A minibinder against sigma-70 from Methylobacterium

The starting design was a 66-residue minibinder that laid its second and third helices against a largely helical surface of RNA polymerase subunit sigma-70, from an unclassified Methylobacterium. All structures, and all effects on binding described here, were predicted by computation and not measured.

The target sequence, possibly a single domain, was: MQDQEHGSEGVDREDWLDRINRNDLRSAKPQAIAAACRRLNPERDVLLRGRLLDHLAKLATDHLAMRVDRRLPNEGRDAIGEVVGNMVASIIDPDAADGRGFEHSFINKLEHRLIDHVRRWRRETVVIEPQLSDEVTGHALERPDGYGLSPEDEAMAQDIVAGLPDNYRKAFLLRRAGFAYDAASRSESIAAMLGVTPKTAKAWVEKAHALIHQQLGIRR

The starting binder was: MSKFLRFQILKKFPNKSPRELGEIILDINEEAFEKTSDPEKRKEIIKITEKQLEALAEYVKRLRKR

Folding the sequences together gives this model.
Amino acid sequence: MQDQEHGSEGVDREDWLDRINRNDLRSAKPQAIAAACRRLNPERDVLLRGRLLDHLAKLATDHLAMRVDRRLPNEGRDAIGEVVGNMVASIIDPDAADGRGFEHSFINKLEHRLIDHVRRWRRETVVIEPQLSDEVTGHALERPDGYGLSPEDEAMAQDIVAGLPDNYRKAFLLRRAGFAYDAASRSESIAAMLGVTPKTAKAWVEKAHALIHQQLGIRR
Amino acid sequence: MSKFLRFQILKKFPNKSPRELGEIILDINEEAFEKTSDPEKRKEIIKITEKQLEALAEYVKRLRKR
């Protein structure tokens, strides 16, 4: 649906104002809206540009929410927010070389940005960014193995685990996650993951437990 | 619900066995652990490792149900 054939000055301000007044931005192609945002005068048309950008941001957010893998952090909302924010920045910055892509294929460019963001995030997962938790919807995780330790002793145990020799720490964490020392499947045991015998894996877990209890006794 | 967040390693290494994923989790986090002496950062790395291993254990459990 082409709305300007007047062909006057590259951007038809009055047509965009009329669409906004009629609440009719949904009928315009988003790439046309992006093109308008980049061509409107940033000082004279600040309110008009703002309305167009708000529409694009809402459209982009809704579209990405239908596409994003909800298993990503915060149900994908973190990734969506970053991609939408970067989209807005690219459209309003005349020096952003790739902002023109939103003028040509808005949805496709947006989806490629999401894919690239997720790929970059995955490559940087080892970076110390611990907020995998959605910070619990009011639930505190229970300690399942029942050491009999008080909450204070469990917190202190966490510090002690950080100080364990690497092999004992690894074995301990695997055991706490529920892996067996040995398994019918060769790829699913503590022994297989550590490259040791099941007897050694068990010994390492037992030594880790002993060191933790010894250190708890000293620090009390 | 948040268990999928712990499987981000699975997305990065889609063709790896559970053993290989376990090794990768341990190796990546050990490397990060060795690069810092800050006790609080070390504890954060351990929490991440723990959650990733829990997610791997759950993934393995689901594989066995197939």

The binder's Leu26, Thr49, Leu53, Leu56 and Ala57 covered a hydrophobic patch formed by the target's Leu173, Leu174 and Phe179. On one side, the binder's Arg19 made a backbone hydrogen bond with target Ser187; on the other, its Lys43 paired with target Asp159. Each design changed the running best, so substituted residues always belong to the binder, and the partners they touch to the target.

The first design changed Pro18 to Val and Phe33 to Leu, both in helix 2. The proline had rested against Glu188, and the phenylalanine against Ala162 and Arg169. Together they were predicted to be severely damaging. No reliable binding arrangement emerged, and neither substitution could be blamed individually.

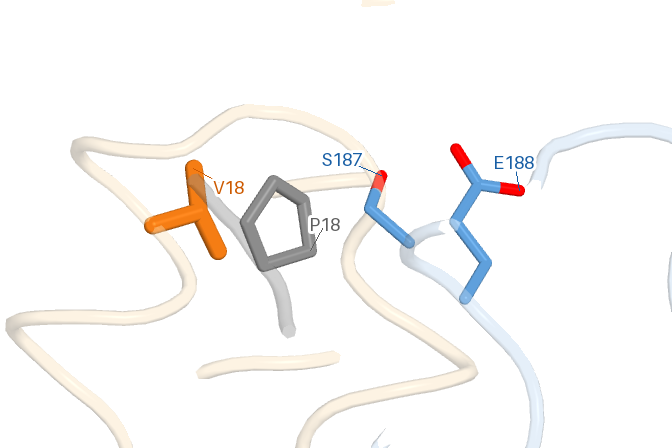
Pro18 to Val near target Ser187 and Glu188, with the old side chain gray, the new one orange and target residues blue. Only one of the repeated predictions is pictured each time, with dashes for its possible hydrogen bonds; a bond that most other predictions lack is treated as absent in the text.

Next came Glu50 to Leu, in helix 3, where the glutamate had touched Leu173 and formed a salt bridge with Arg176. This was predicted to be advantageous, and it became the running best. The binder moved somewhat, and the leucine lay against Arg176 and Ala177. Covering the alanine and the hydrocarbon part of the arginine was probably worth more than the lost charge pair.

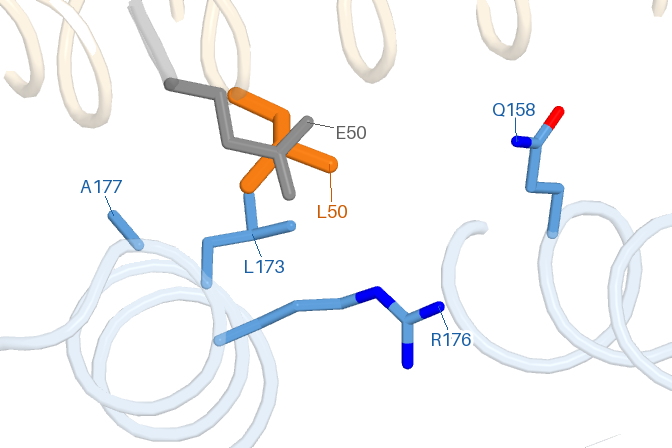
Glu50 to Leu, with target Leu173, Arg176 and Ala177.

Phe33 to Pro was then combined with Ile46 to Val. Phe33 lay on Ala162 and Arg169, while Ile46, in helix 3, reached Val161, Ala162, Arg169 and Leu173. The prediction was that the pair would be very damaging, and the binder found no convincing placement. Proline may have disrupted helix 2, and the shorter valine may have left a gap.

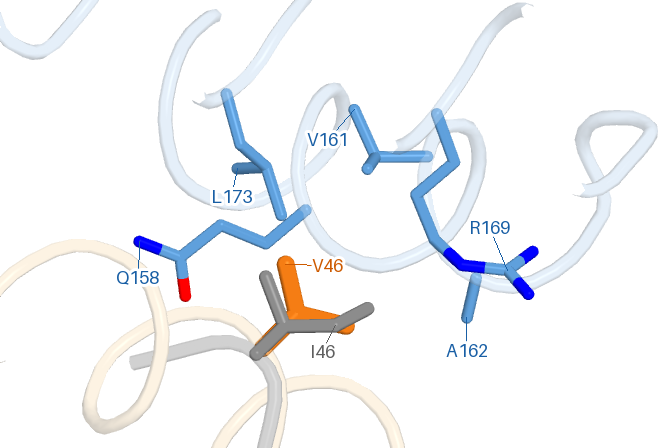
Ile46 to Val, with target Val161, Ala162, Arg169 and Leu173.

Another design made Glu34 to Lys and Lys43 to Arg. Glu34, in helix 2, had sat near the similarly negative Asp166, and Lys43, in helix 3, had formed the salt bridge with Asp159. Predicted to be advantageous, both were carried forward. Lys34 only brushed Asp166, while Arg43 kept the bridge and also reached Gln158. As the binder resettled, its Ile46 lost touch with Arg169 and Leu173. Relief of repulsion or the broader arginine contact could explain the gain.

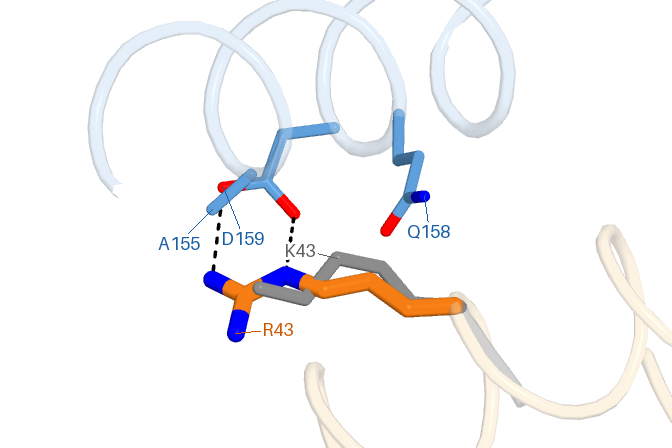
Lys43 to Arg, with target Ala155, Gln158 and Asp159.

In helix 3, Pro39 to Arg was paired with Leu56 to Pro. Pro39 had touched Leu47, and Leu56 had leaned on Phe179. This design was predicted to be heavily damaging, leaving no dependable model of the complex. Proline within a helix cannot donate the usual backbone hydrogen bond, which made position 56 the likelier culprit.

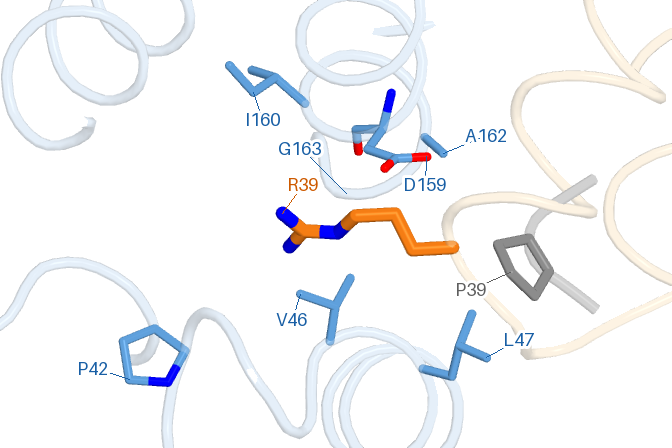
Pro39 to Arg, with target Val46, Leu47 and Ala162.

Pro18 to Phe and Val60 to Asn altered residues that both touched Glu188, from helices 2 and 3 respectively. The combination was predicted to be damaging. Phe18 reached Phe179, Glu188 and Met193, but Asn60 hardly met Glu188, and the binder's Glu23 left Met193. The bulky ring may have nudged this end out of position, or the polar asparagine may have packed poorly. New polar bonds elsewhere, from binder Lys34 to Asp166 and binder Arg42 to the Ala162 backbone, apparently did not compensate.

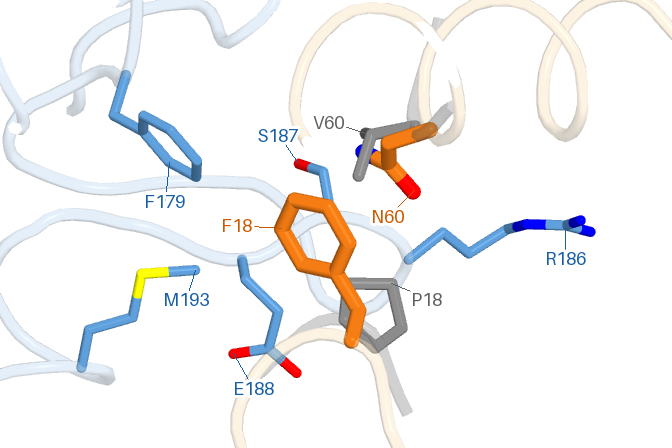
Pro18 to Phe and Val60 to Asn, with target Phe179, Glu188 and Met193.

Then came Arg42 to Tyr and Lys47 to Met, both in helix 3. In the running best, Arg42 formed a salt bridge with Asp54, and Lys47 lay along Gln158. These substitutions were predicted to be strongly damaging, and the binder could not be placed with any certainty. Removing positive charge beside acidic target residues was one plausible cause.

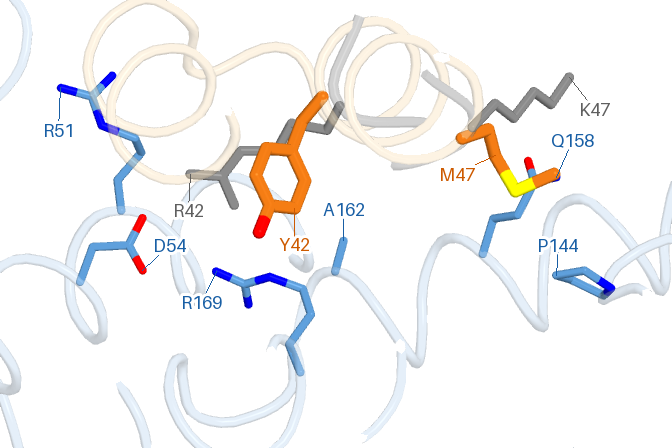
Arg42 to Tyr and Lys47 to Met, with target Asp54, Gln158 and Ala162.

Glu30 to Lys was tried with Phe33 to Trp. Glu30, in helix 2, bridged to Arg169 and touched Lys170, although it also lay near Asp166; Phe33 still covered Ala162 and Arg169. Here the predicted effect was severely damaging, with no trustworthy fit. Lysine would have faced positive neighbors, and tryptophan may have been too large.

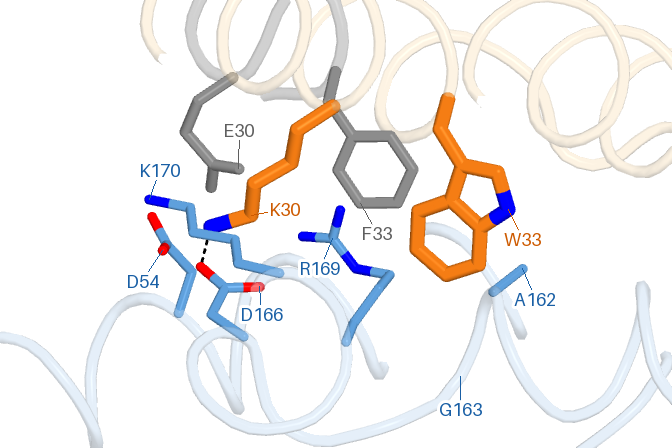
Glu30 to Lys and Phe33 to Trp, with target Ala162, Asp166, Arg169 and Lys170.

The next design made Arg19 to Thr and Arg42 to Lys. Arg19, in helix 2, touched Ala192 and Met193 besides its backbone bond to Ser187, and Arg42 paired with Asp54. The pair was predicted to be tolerated, with little change, and was not kept. Thr19 preserved those contacts and added a hydrogen bond to the Ser187 backbone, whereas Lys42 lost the bridge and merely grazed Ala162. The effects may have canceled, or neither arginine side chain mattered much.

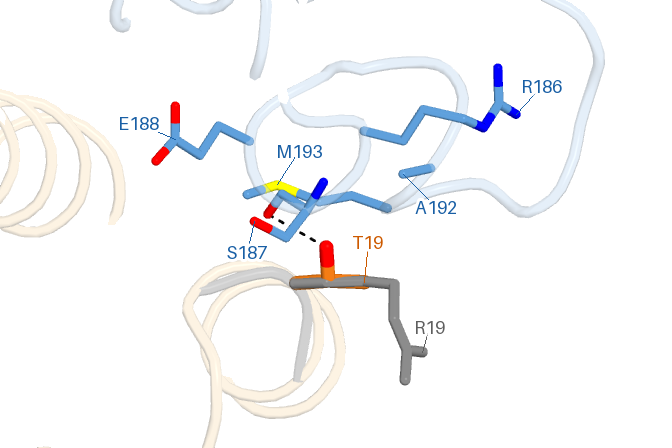
Arg19 to Thr, with target Ser187, Ala192 and Met193.

Glu23 to Ile came together with Phe33 to Leu, both in helix 2. The glutamate had lain against Met193, and the phenylalanine against Ala162 and Arg169. This design was predicted to be advantageous and took over as the running best. Both new side chains kept the same partners, and a small movement let the binder's Arg19 and Arg42 hydrogen-bond to the backbones of Ala192 and Ala162, respectively. Isoleucine plausibly suited methionine better than a charged group had, though the credit could not be divided. Leu33's presence here cast suspicion on Val18 in the first design, although the background had changed.

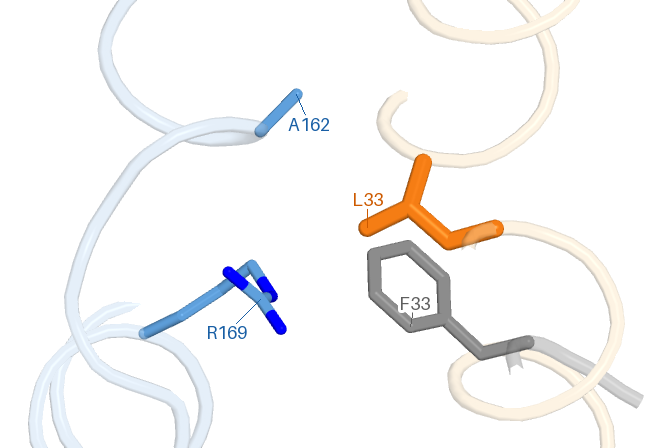
Phe33 to Leu, with target Ala162 and Arg169.

Glu30 to Ser, on its own, replaced the residue that bridged to Arg169, touched Lys170 and sat near Asp166. It was predicted to be tolerated, and the running best stayed as it was. Serine hydrogen-bonded to Arg169, and the binder's Asp27 picked up a salt bridge with Lys170. Those bonds, with less repulsion from Asp166, seemingly balanced the loss.

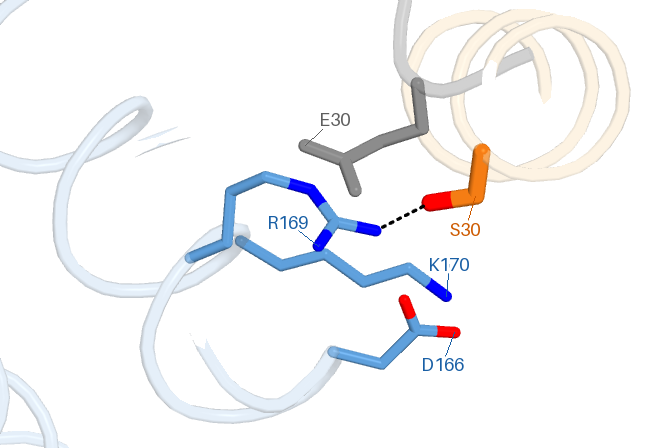
Glu30 to Ser, with target Asp166, Arg169 and Lys170.

Lys35 to Trp was combined with Leu53 to Tyr. Lys35, in helix 2, had only skimmed Leu47, while Leu53, in helix 3, sat on Leu173 and Leu174. The result was predicted to be highly damaging. The binder adopted a different orientation, in which Trp35 had no lasting partner and Tyr53 retained only Leu174. A large ring with a polar tip probably fitted this patch badly.

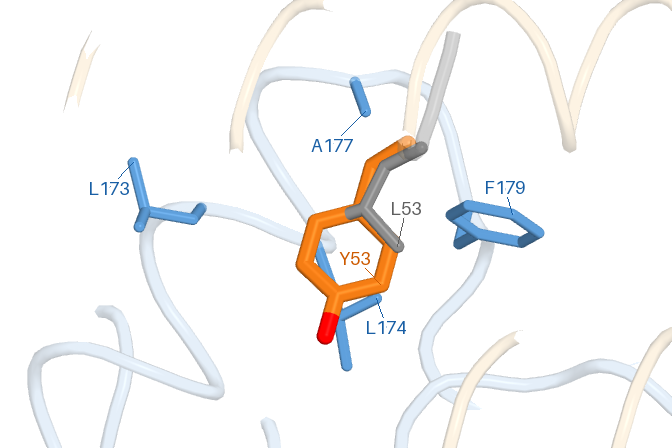
Leu53 to Tyr, with target Leu173, Leu174 and Phe179.

Lys47 to Arg changed the helix 3 residue lying along Gln158. Predicted to be tolerated, it made no clear difference and was not retained. Arginine kept the contact and added a hydrogen bond to Gln158, but the binder's Arg64 drifted near the target's Arg186, and that repulsion may have offset any benefit.

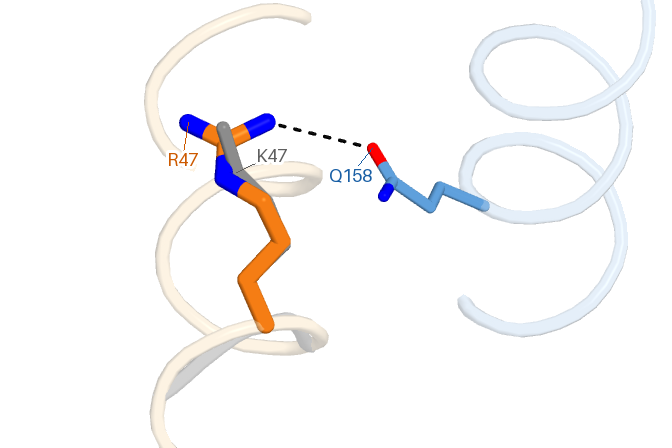
Lys47 to Arg, with target Gln158.

Leu33 to Asp put a negative charge where leucine had covered Ala162 and Arg169. This single substitution was predicted to be severely damaging, and no credible complex remained. Despite the nearby arginine, the position seemed to need hydrophobic cover, which a short, charged side chain could not supply.

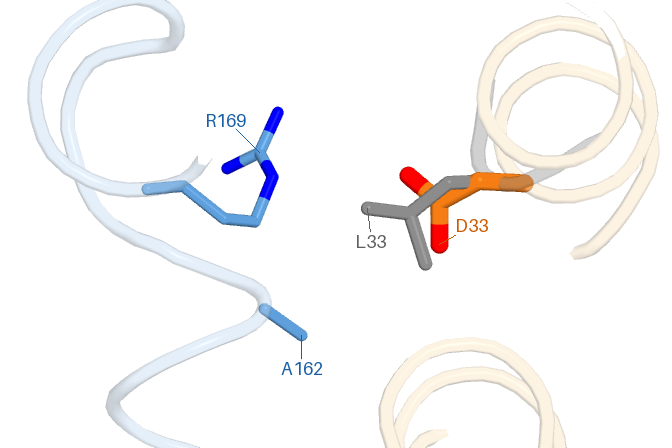
Leu33 to Asp, with target Ala162 and Arg169.

Ile46 to Arg replaced the residue nestled against Val161 and Ala162. It was predicted to be very damaging, with the binder's position left unresolved. A long, positive side chain was probably hard to bury against these small nonpolar residues, especially near the target's Arg169.

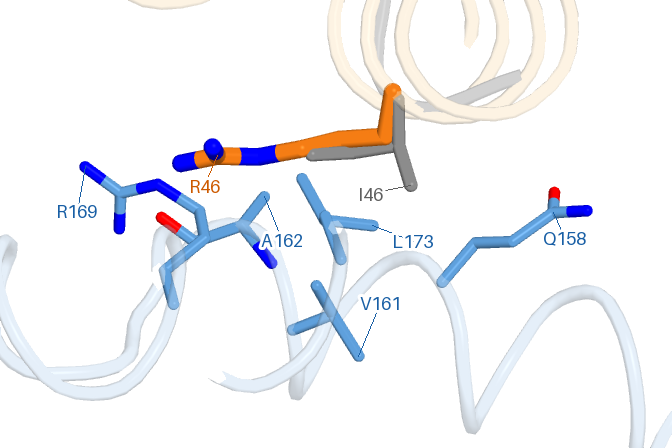
Ile46 to Arg, with target Val161, Ala162 and Arg169.

Pro18 to Phe was also tried with Leu53 to Ile. Pro18 touched Glu188, and Leu53 touched Leu173 and Leu174. Together they were predicted to be strongly damaging, yielding no reliable arrangement. Phe18 had already appeared in a weaker design, but isoleucine, which branches closer to the backbone than leucine, may also have fitted poorly.

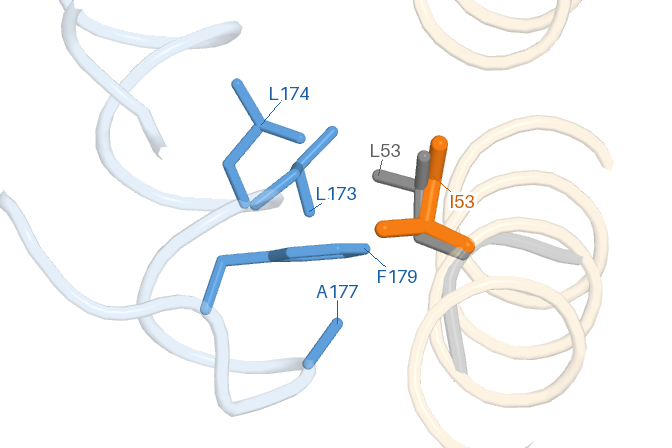
Leu53 to Ile, with target Leu173, Leu174 and Phe179.

The best design overall therefore carried Glu23 to Ile, Phe33 to Leu, Glu34 to Lys, Lys43 to Arg and Glu50 to Leu. It was predicted to bind far better than the start, with a confidently modelled interface in which the binder's Lys34 now paired with target Asp54.

Its sequence was: MSKFLRFQILKKFPNKSPRELGIIILDINEEALKKTSDPEKRREIIKITLKQLEALAEYVKRLRKR

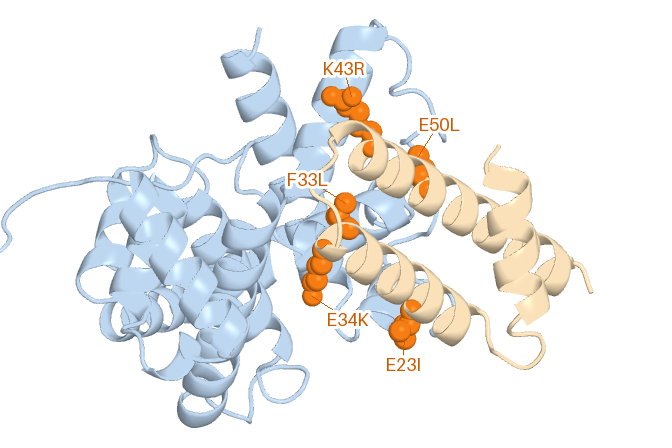
The final complex, with the target pale blue, the binder pale orange and the side chains that differ from the start as orange spheres.

The predictions favored a hydrophobic core on the binder: Leu26, Leu53 and Leu56 over the target's Leu173, Leu174 and Phe179, Leu50 against Arg176 and Ala177, and Leu33 and Ile46 around Ala162. Ile23 against Met193 fitted that pattern, though it was never tested alone. At the edge, they favored positive residues at binder positions 34 and 43, facing target aspartates, while position 30 accepted glutamate or serine beside Arg169, and position 47 lysine or arginine beside Gln158.

The predictions argued most directly against aspartate at binder position 33 and arginine at 46. From paired substitutions only, they also discouraged new prolines within the helices, tryptophan at 33, lysine at 30, and replacing Pro18 or Leu53.